Interviewer: The target is a 2'-5' RNA ligase superfamily protein from Kutzneria: MPQPGQSALIIPVPTAAPLLARVAARYPDVVRPGDTGHVTMLYPFTDVAPAELAAVADDIEPVDVVLDRVVREPGFVALTADALGPLTAKIRGHWPEVVPYGGRFGPTPPAHLTLAMGVAEEEAADIATMATPVSARLTELWLLRYDTEWRVTGRHAFRGGR

The starting design is a 94-residue minibinder: MSRAERGARLKRKLALSEEQVEQIIEALADLLGPDAPITAYFRRKGAEARAAGEPLTDTRMIWFEVRKEVYMSDAPEEAKEAAMRRLIKIIFPE

Modelled complex:
Amino acid sequence: MPQPGQSALIIPVPTAAPLLARVAARYPDVVRPGDTGHVTMLYPFTDVAPAELAAVADDIEPVDVVLDRVVREPGFVALTADALGPLTAKIRGHWPEVVPYGGRFGPTPPAHLTLAMGVAEEEAADIATMATPVSARLTELWLLRYDTEWRVTGRHAFRGGR
Amino acid sequence: MSRAERGARLKRKLALSEEQVEQIIEALADLLGPDAPITAYFRRKGAEARAAGEPLTDTRMIWFEVRKEVYMSDAPEEAKEAAMRRLIKIIFPE
């Protein structure tokens, strides 16, 4: 349950939106309202200056990935790819004191594109069979803030050192 | 109420009476405990709404967060399913 004043650092994955829409059409209450696709880098995150986030993003090359490996845990279905590993490590390495999910899933949980949360086991199995590969170009780092809902408070393009 | 009909209602603002909020708190506490974040959320928001003399009209996100907290909990699957049937009746009474 997110708390007022928390932040999250994410990478948007808009090419996932059709798959999320198909999941929501079949299971309307298991896709977070307003989610068009994202990979969480750090949540809960910390307070950072916009210039610090921009500098981190400026040093990142855009990355092409294919998210095609289904991951399941109780109440949860996602897609991932090995290619997320180096990118995630580079970004998370700027805030080594920030442990993803407060350490609930260990110090370095794999990054992923969530397809559904709050799913019964039978629903999760069905959603896993619906999953098709998501080809994406990862180009931005977004800062989100929670008050009564998540809202984007910063967007920073990957510039590859340019 | 079907899953599709719940989905359509979730695109609108939910309005929960004081009685519905108390029943939600009881159902969540029975499954997750009185100190679970989602249980504490409803207790706080219910108190705010009661002080204002109005129903709780919080975001559509509420139902998603309830499902997430229930199904991602450590409870046995049968207990999760029973809690969800109970919560559906409270939140979507028709």
């Amino acid at each position: 349950m997110p708390q007022p004043g928390q932040s999250a650092l994410i990478i948007p994955v808009p090419t996932a939106a059709p798959l999320l829409a198909r999941v929501a059409a079949r299971y309307p209450d298991v896709v977070r309202p307003g989610d068009t696709g994202h990979v969480t880098m750090l949540y809960p995150f910390t307070d950072v200056a916009p210039a610090e986030l921009a500098a981190v993003a400026d040093d990142i090359e855009p990355v092409d990935v294919v998210l095609d490996r289904v991951v399941r845990e109780p109440g949860f279905v996602a897609l991932t790819a090995d290619a997320l590993g180096p990118l995630t490590a580079k970004i998370r390495g700027h805030w080594p004191e920030v442990v993803p999910y407060g350490g609930r899933f260990g110090p370095t949980p794999p990054a992923h594109l969530t397809l559904a949360m709050g799913v019964a086991e039978e629903e999760a199995a069905d959603i896993a069979t619906m999953a098709t590969p998501v080809s994406a170009r990862l180009t931005e780092l977004w800062l989100l803030r929670y008050d009564t809902e998540w809202r984007v408070t910063g967007r920073h393009a990957f510039r590859g050192g340019r | 109420m079907s899953r599709a009909e719940r989905g359509a209602r979730l695109k609108r603002k939910l309005a929960l009476s004081e009685e519905q909020v108390e029943q939600i708190i009881e159902a969540l506490a029975d499954l997750l405990g009185p100190d679970a974040p989602i249980t504490a959320y409803f207790r706080r928001k219910g108190a705010e709404a009661r002080a204002a003399g109005e129903p709780l009209t919080d975001t559509r996100m509420i139902w998603f967060e309830v499902r997430k907290e229930v199904y991602m909990s450590d409870a046995p699957e049968e207990a999760k399913e029973a809690a969800m049937r109970r919560l559906i009746k409270i939140i979507f009474p028709e």

Where do they meet?

Designer: The binder's fourth helix lies across target loops spanning Asp29 to Pro33 and Met117 to Ala120. Its first helix reaches target Asp29 and Glu123, and its third meets target Met1. All structures and binding outcomes here are computed, not measured.

Interviewer: Each trial mutates the reference, the best binder so far. First comes glycine in place of Tyr41, which rests against target Met1. What does that do to the complex's strength?

Designer: Nothing notable, by prediction, so the reference stays. Glycine hardly reaches Met1, but binder Phe42 and Lys45 now touch it, perhaps compensating.

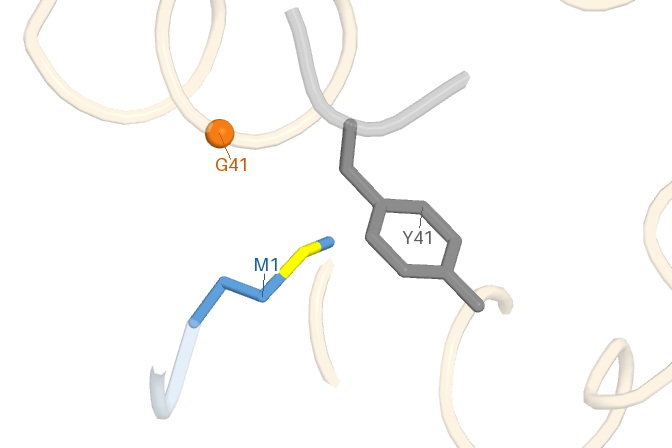
Glycine in place of Tyr41 near target Met1, with the old side chain gray, the new residue orange and the target blue. The close-ups each come from a single predicted structure, whose polar contacts are dashed; the text follows the consensus of the predictions, so the two can differ.

Interviewer: Next, asparagine, glutamate, aspartate and leucine in place of Arg3, Phe64, Arg67 and Tyr71, respectively. Both arginines form salt bridges with target Asp29 and Glu123, while the rings cover the loops. Does binding survive intact?

Designer: No, predicted binding collapses, and the binder can't be placed reliably. Putting acids beside an acidic patch probably hurts, though no mutation is isolated.

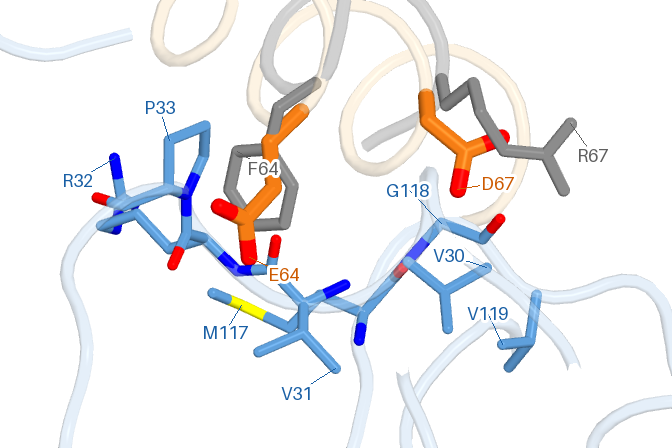
Glutamate and aspartate in place of Phe64 and Arg67, overlaid on the earlier pose near target Val30 and Met117.

Interviewer: Take alanine, tyrosine, asparagine and threonine in place of Arg6, Ile38, Trp63 and Met72. On the target, Arg6 grazes Asp29, Trp63 hydrogen-bonds to it, Ile38 touches Met1, and Met72 covers Gly75 and Met117. How's binding affected?

Designer: Very negatively, in the model. Thr72 misses target Met117, and binder Arg3 and Arg67 lose their bridges to Asp29, suggesting a looser hold on both loops.

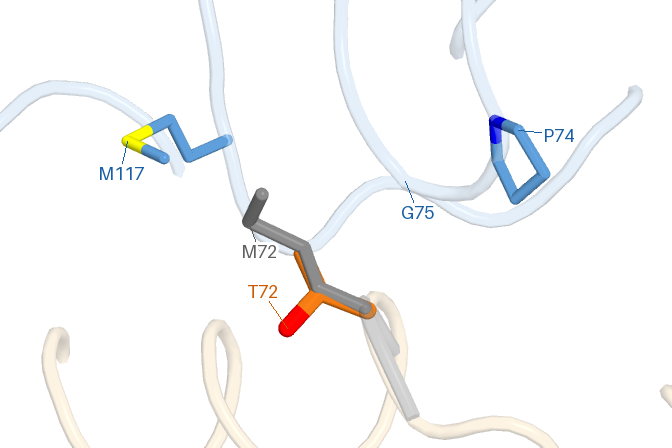
Threonine in place of Met72, near target Gly75 and Met117.

Interviewer: Now lysine, methionine, isoleucine and asparagine in place of Arg67, Lys68, Met72 and Glu77. Arg67 bridges the target's acids, the middle pair touch its Met117, and Glu77 sits near its Glu121. Does this weaken or strengthen binding?

Designer: It weakens predicted binding. Lys67 makes no salt bridges, and Ile72 leaves Met117. Lysine keeps the charge but may lack arginine's hydrogen-bonding reach.

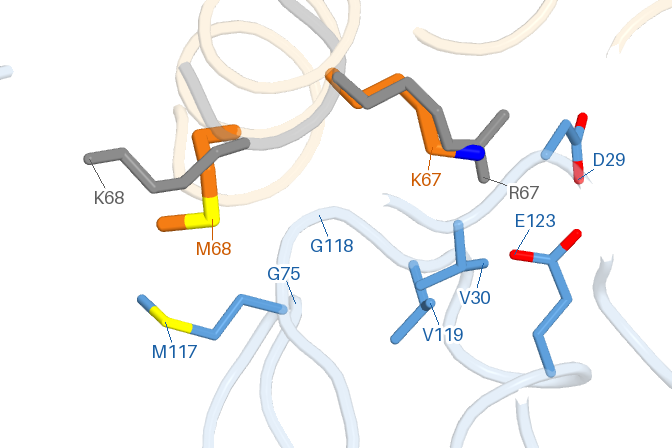
Lysine and methionine in place of Arg67 and Lys68, near target Asp29, Met117 and Glu123.

Interviewer: Assess whether aspartate in place of Pro37, which grazes target Met1 and Gln3 from the third helix, damages binding.

Designer: It doesn't; computed binding improves, and this becomes the reference. Asp37 only grazes them too, while binder Glu77 gains contact with target Glu121. The cause is unclear.

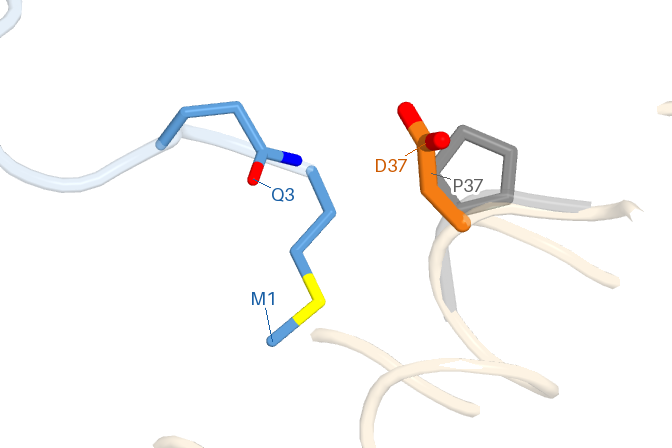
Aspartate in place of Pro37, near target Met1 and Gln3.

Interviewer: Then aspartate in place of Ala15, which has no stable target contact, and alanine in place of Arg60, which touches target Pro33. Bad news?

Designer: No, good news: predicted binding rises, and both carry forward. Neither new residue holds the target, but binder Arg3 and Arg6 settle against target Asp29, so the benefit may be indirect.

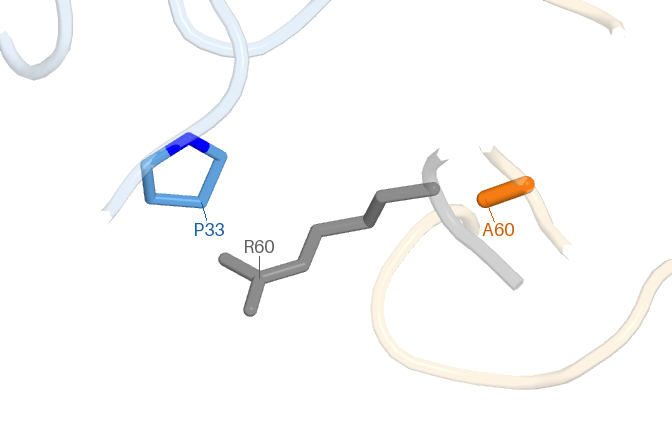
Alanine in place of Arg60, near target Pro33.

Interviewer: Glu81, in the fifth helix, brushes target Ala120. What does lysine in its place do to the complex?

Designer: Weakens it, in the model. Lys81 pairs with target Glu122, but binder Arg3 and Arg6 lose contacts with target Asp29, which may outweigh that.

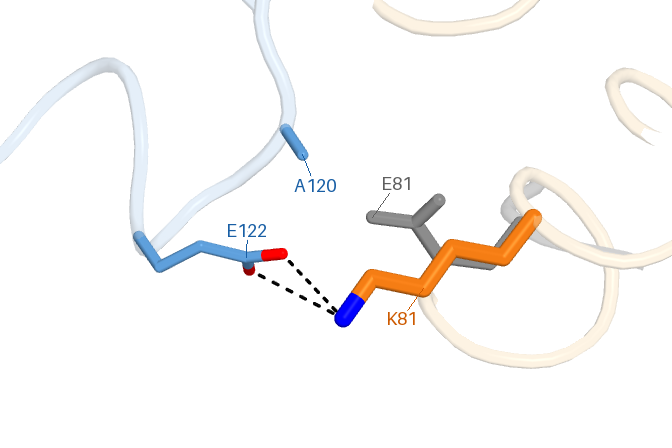
Lysine in place of Glu81, near target Ala120 and Glu122.

Interviewer: Consider alanine, histidine, tyrosine and arginine in place of Arg3, Ala36, Phe64 and Glu81. Arg3 bridges the target's acids, Phe64 covers its Asp29 to Arg32, and the others make little or no contact. Does binding survive intact?

Designer: No, it is predicted to weaken sharply. Tyr64 still covers the loop and Arg81 pairs with target Glu122, so Arg3's lost bridges are a plausible cause.

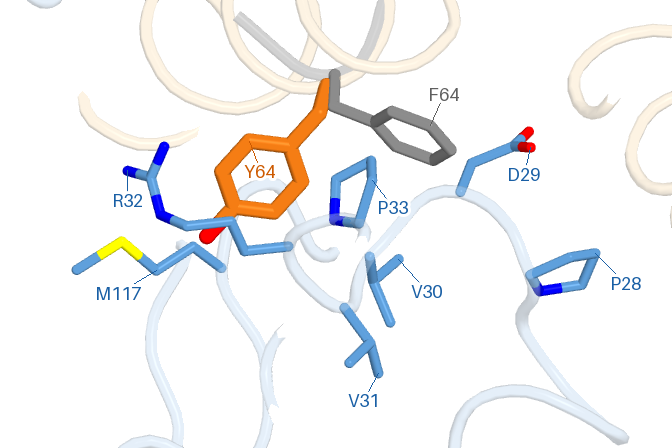
Tyrosine in place of Phe64, near target Val30 to Pro33.

Interviewer: How's binding affected by phenylalanine in place of Lys68, against target Met117, plus tryptophan in place of Glu81, beside target Ala120?

Designer: Very negatively, by prediction. The rings touch target Met117 and Glu122, but binder Met61, Arg67 and Met72 lose contacts. The bulk may unseat the fourth helix.

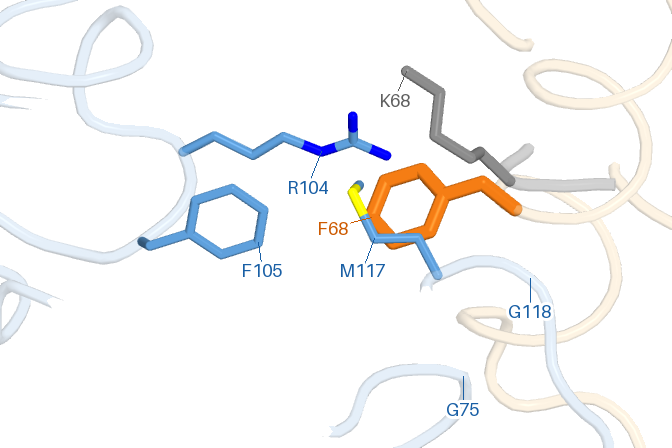
Phenylalanine in place of Lys68, near target Gly75 and Met117.

Interviewer: Next, leucine in place of Lys11, off the interface, and phenylalanine in place of Tyr41, against target Met1. Weaker or stronger?

Designer: Much weaker, as modelled. Phe41 still touches Met1, while contacts around target Asp29 rearrange. That hardly explains the drop, especially since position 41 tolerates glycine.

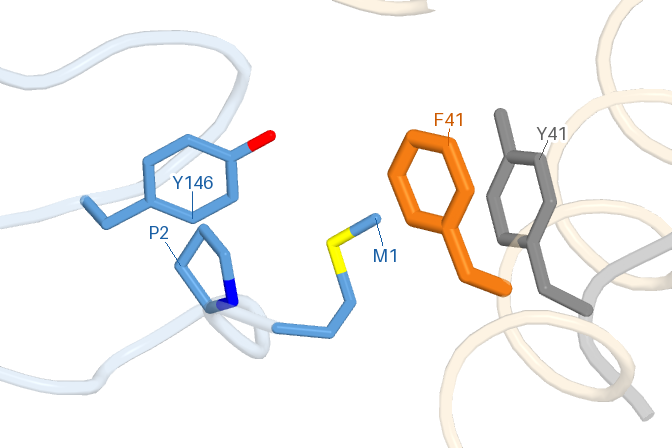
Phenylalanine in place of Tyr41, near target Met1.

Interviewer: Now serine, tyrosine, leucine and arginine in place of Arg3, Gly7, Glu65 and Glu81. Arg3 bridges the target's acids, Gly7 grazes its Pro28 and Asp29, Glu65 touches its Met1, and Glu81 brushes its Ala120. Does this damage binding?

Designer: It does; computed binding suffers badly. Tyr7 meets Pro28 and Leu65 keeps Met1, but Ser3 makes no bridges, again casting suspicion on Arg3's loss.

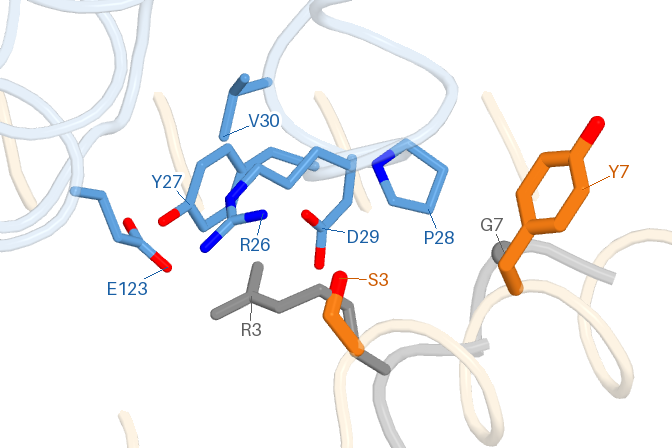
Serine and tyrosine in place of Arg3 and Gly7, near target Pro28, Asp29 and Glu123.

Interviewer: Take tyrosine, isoleucine, isoleucine and lysine in place of Gly7, Asp58, Val66 and Glu81, none of which more than grazes the target. Is that bad news?

Designer: No, predicted binding rises, making this the reference. Tyr7 lies against target Pro28 and Asp29, Lys81 pairs with target Glu122, and the isoleucines make no lasting target contact. Aromatic rings suit proline, but Lys81 alone is unfavorable and Tyr7 also appears in a losing trial, so the combination seems to matter.

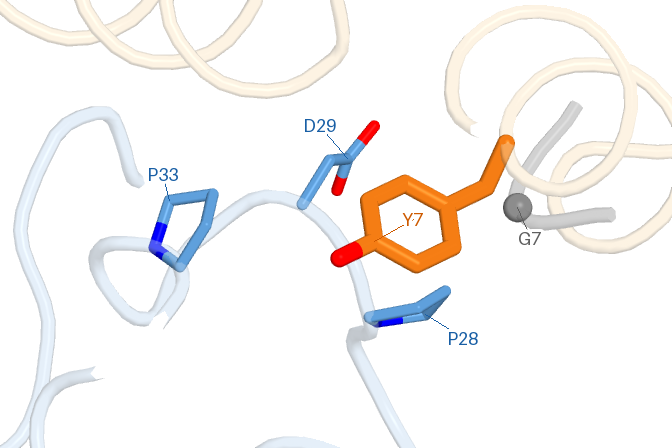
Tyrosine in place of Gly7, near target Pro28 and Asp29.

Interviewer: What does phenylalanine in place of Tyr71, lying along target Gly118 to Ala120, do to the complex's strength?

Designer: Nothing notable is predicted, so tyrosine stays. The contacts persist, suggesting the hydroxyl is dispensable.

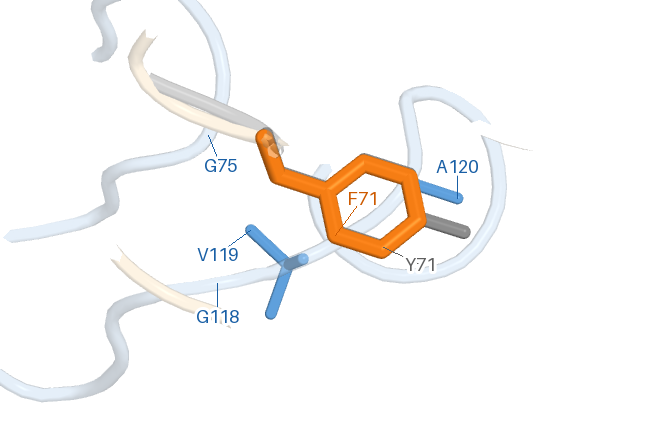
Phenylalanine in place of Tyr71, near target Gly118 to Ala120.

Interviewer: Met61 touches target Arg32 and Pro33, while Glu65 bridges to that arginine and touches target Met1. Does binding survive glutamate in place of Met61 and leucine in place of Glu65?

Designer: Yes, intact in the model, and the reference stands. Glu61 takes over the bridge, while Leu65 covers target Met1 and Pro2. The positions apparently trade jobs.

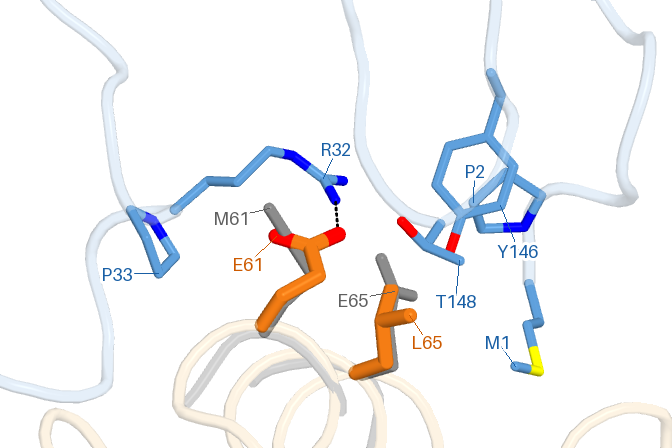
Glutamate and leucine in place of Met61 and Glu65, near target Met1 and Arg32.

Interviewer: Then tyrosine in place of Phe64, which covers target Val30 to Pro33 and Met117, and phenylalanine in place of Arg67, which holds the target's acids and Gly118 backbone. How's binding affected?

Designer: Very negatively, by prediction, with no trustworthy pose to inspect. Phenylalanine cannot make arginine's polar bonds, a likely cause, though Tyr64 may contribute.

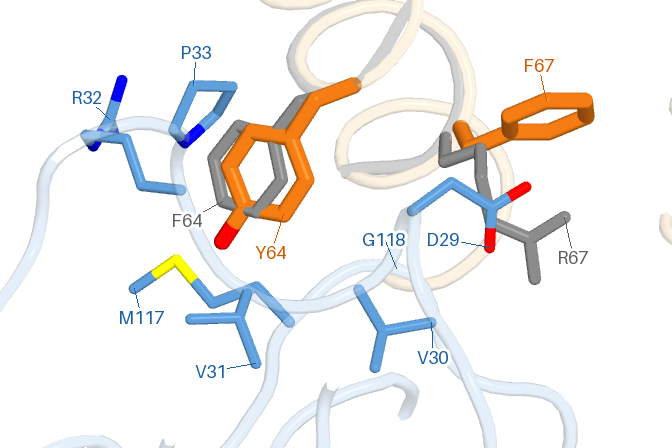
Tyrosine and phenylalanine in place of Phe64 and Arg67, overlaid on the earlier pose near target Asp29 and Gly118.

Interviewer: Consider serine, arginine, proline and arginine in place of Arg3, Tyr7, Asp37 and Glu77. On the target, these hold the acids, Pro28 and Asp29, the Met1 backbone and the Glu121 backbone, respectively. Weaker or stronger?

Designer: Weaker, as computed. Arg7 hydrogen-bonds to Pro28 and binder Arg6 bridges to Asp29, but this seemingly cannot offset losses that include Arg3's bridges and Arg67's bridge to Asp29.

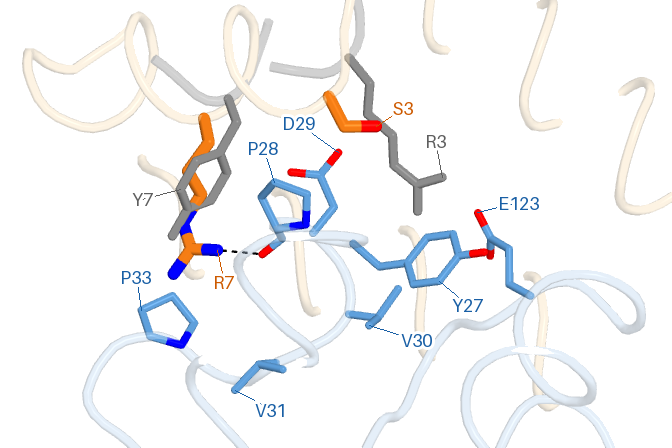
Serine and arginine in place of Arg3 and Tyr7, near target Pro28 and Asp29.

Interviewer: Which design is best overall?

Designer: The one carrying Tyr7, Asp15, Asp37, Ile58, Ala60, Ile66 and Lys81, with a confidently modelled interface and far better predicted binding than the start: MSRAERYARLKRKLDLSEEQVEQIIEALADLLGPDADITAYFRRKGAEARAAGEPLTITAMIWFEIRKEVYMSDAPEEAKKAAMRRLIKIIFPE

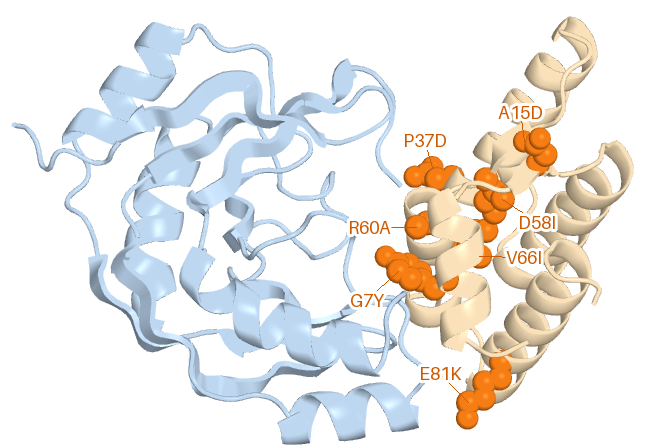
The final complex, with the target pale blue, the binder pale orange and mutated side chains as orange spheres.

Interviewer: What does this target want from a binder?

Designer: The predictions favor arginines at binder positions 3 and 67, facing target Asp29 and Glu123. Every trial replacing either fares worse, though always alongside other mutations. They also favor nonpolar cover for the target's loops: Phe64 over Val30 to Pro33, tyrosine or phenylalanine at 71 along Gly118 to Ala120, and Met72 against Gly75 and Met117.

The edges look more flexible. An acid at binder position 61 or 65 can serve target Arg32, Asp37 is preferred to proline, and Tyr7 and Lys81 are favored only in combination. The predictions argue against acids at 64 and 67 together, paired bulky rings at 68 and 81, and new peripheral contacts that cost the arginines their hold on target Asp29.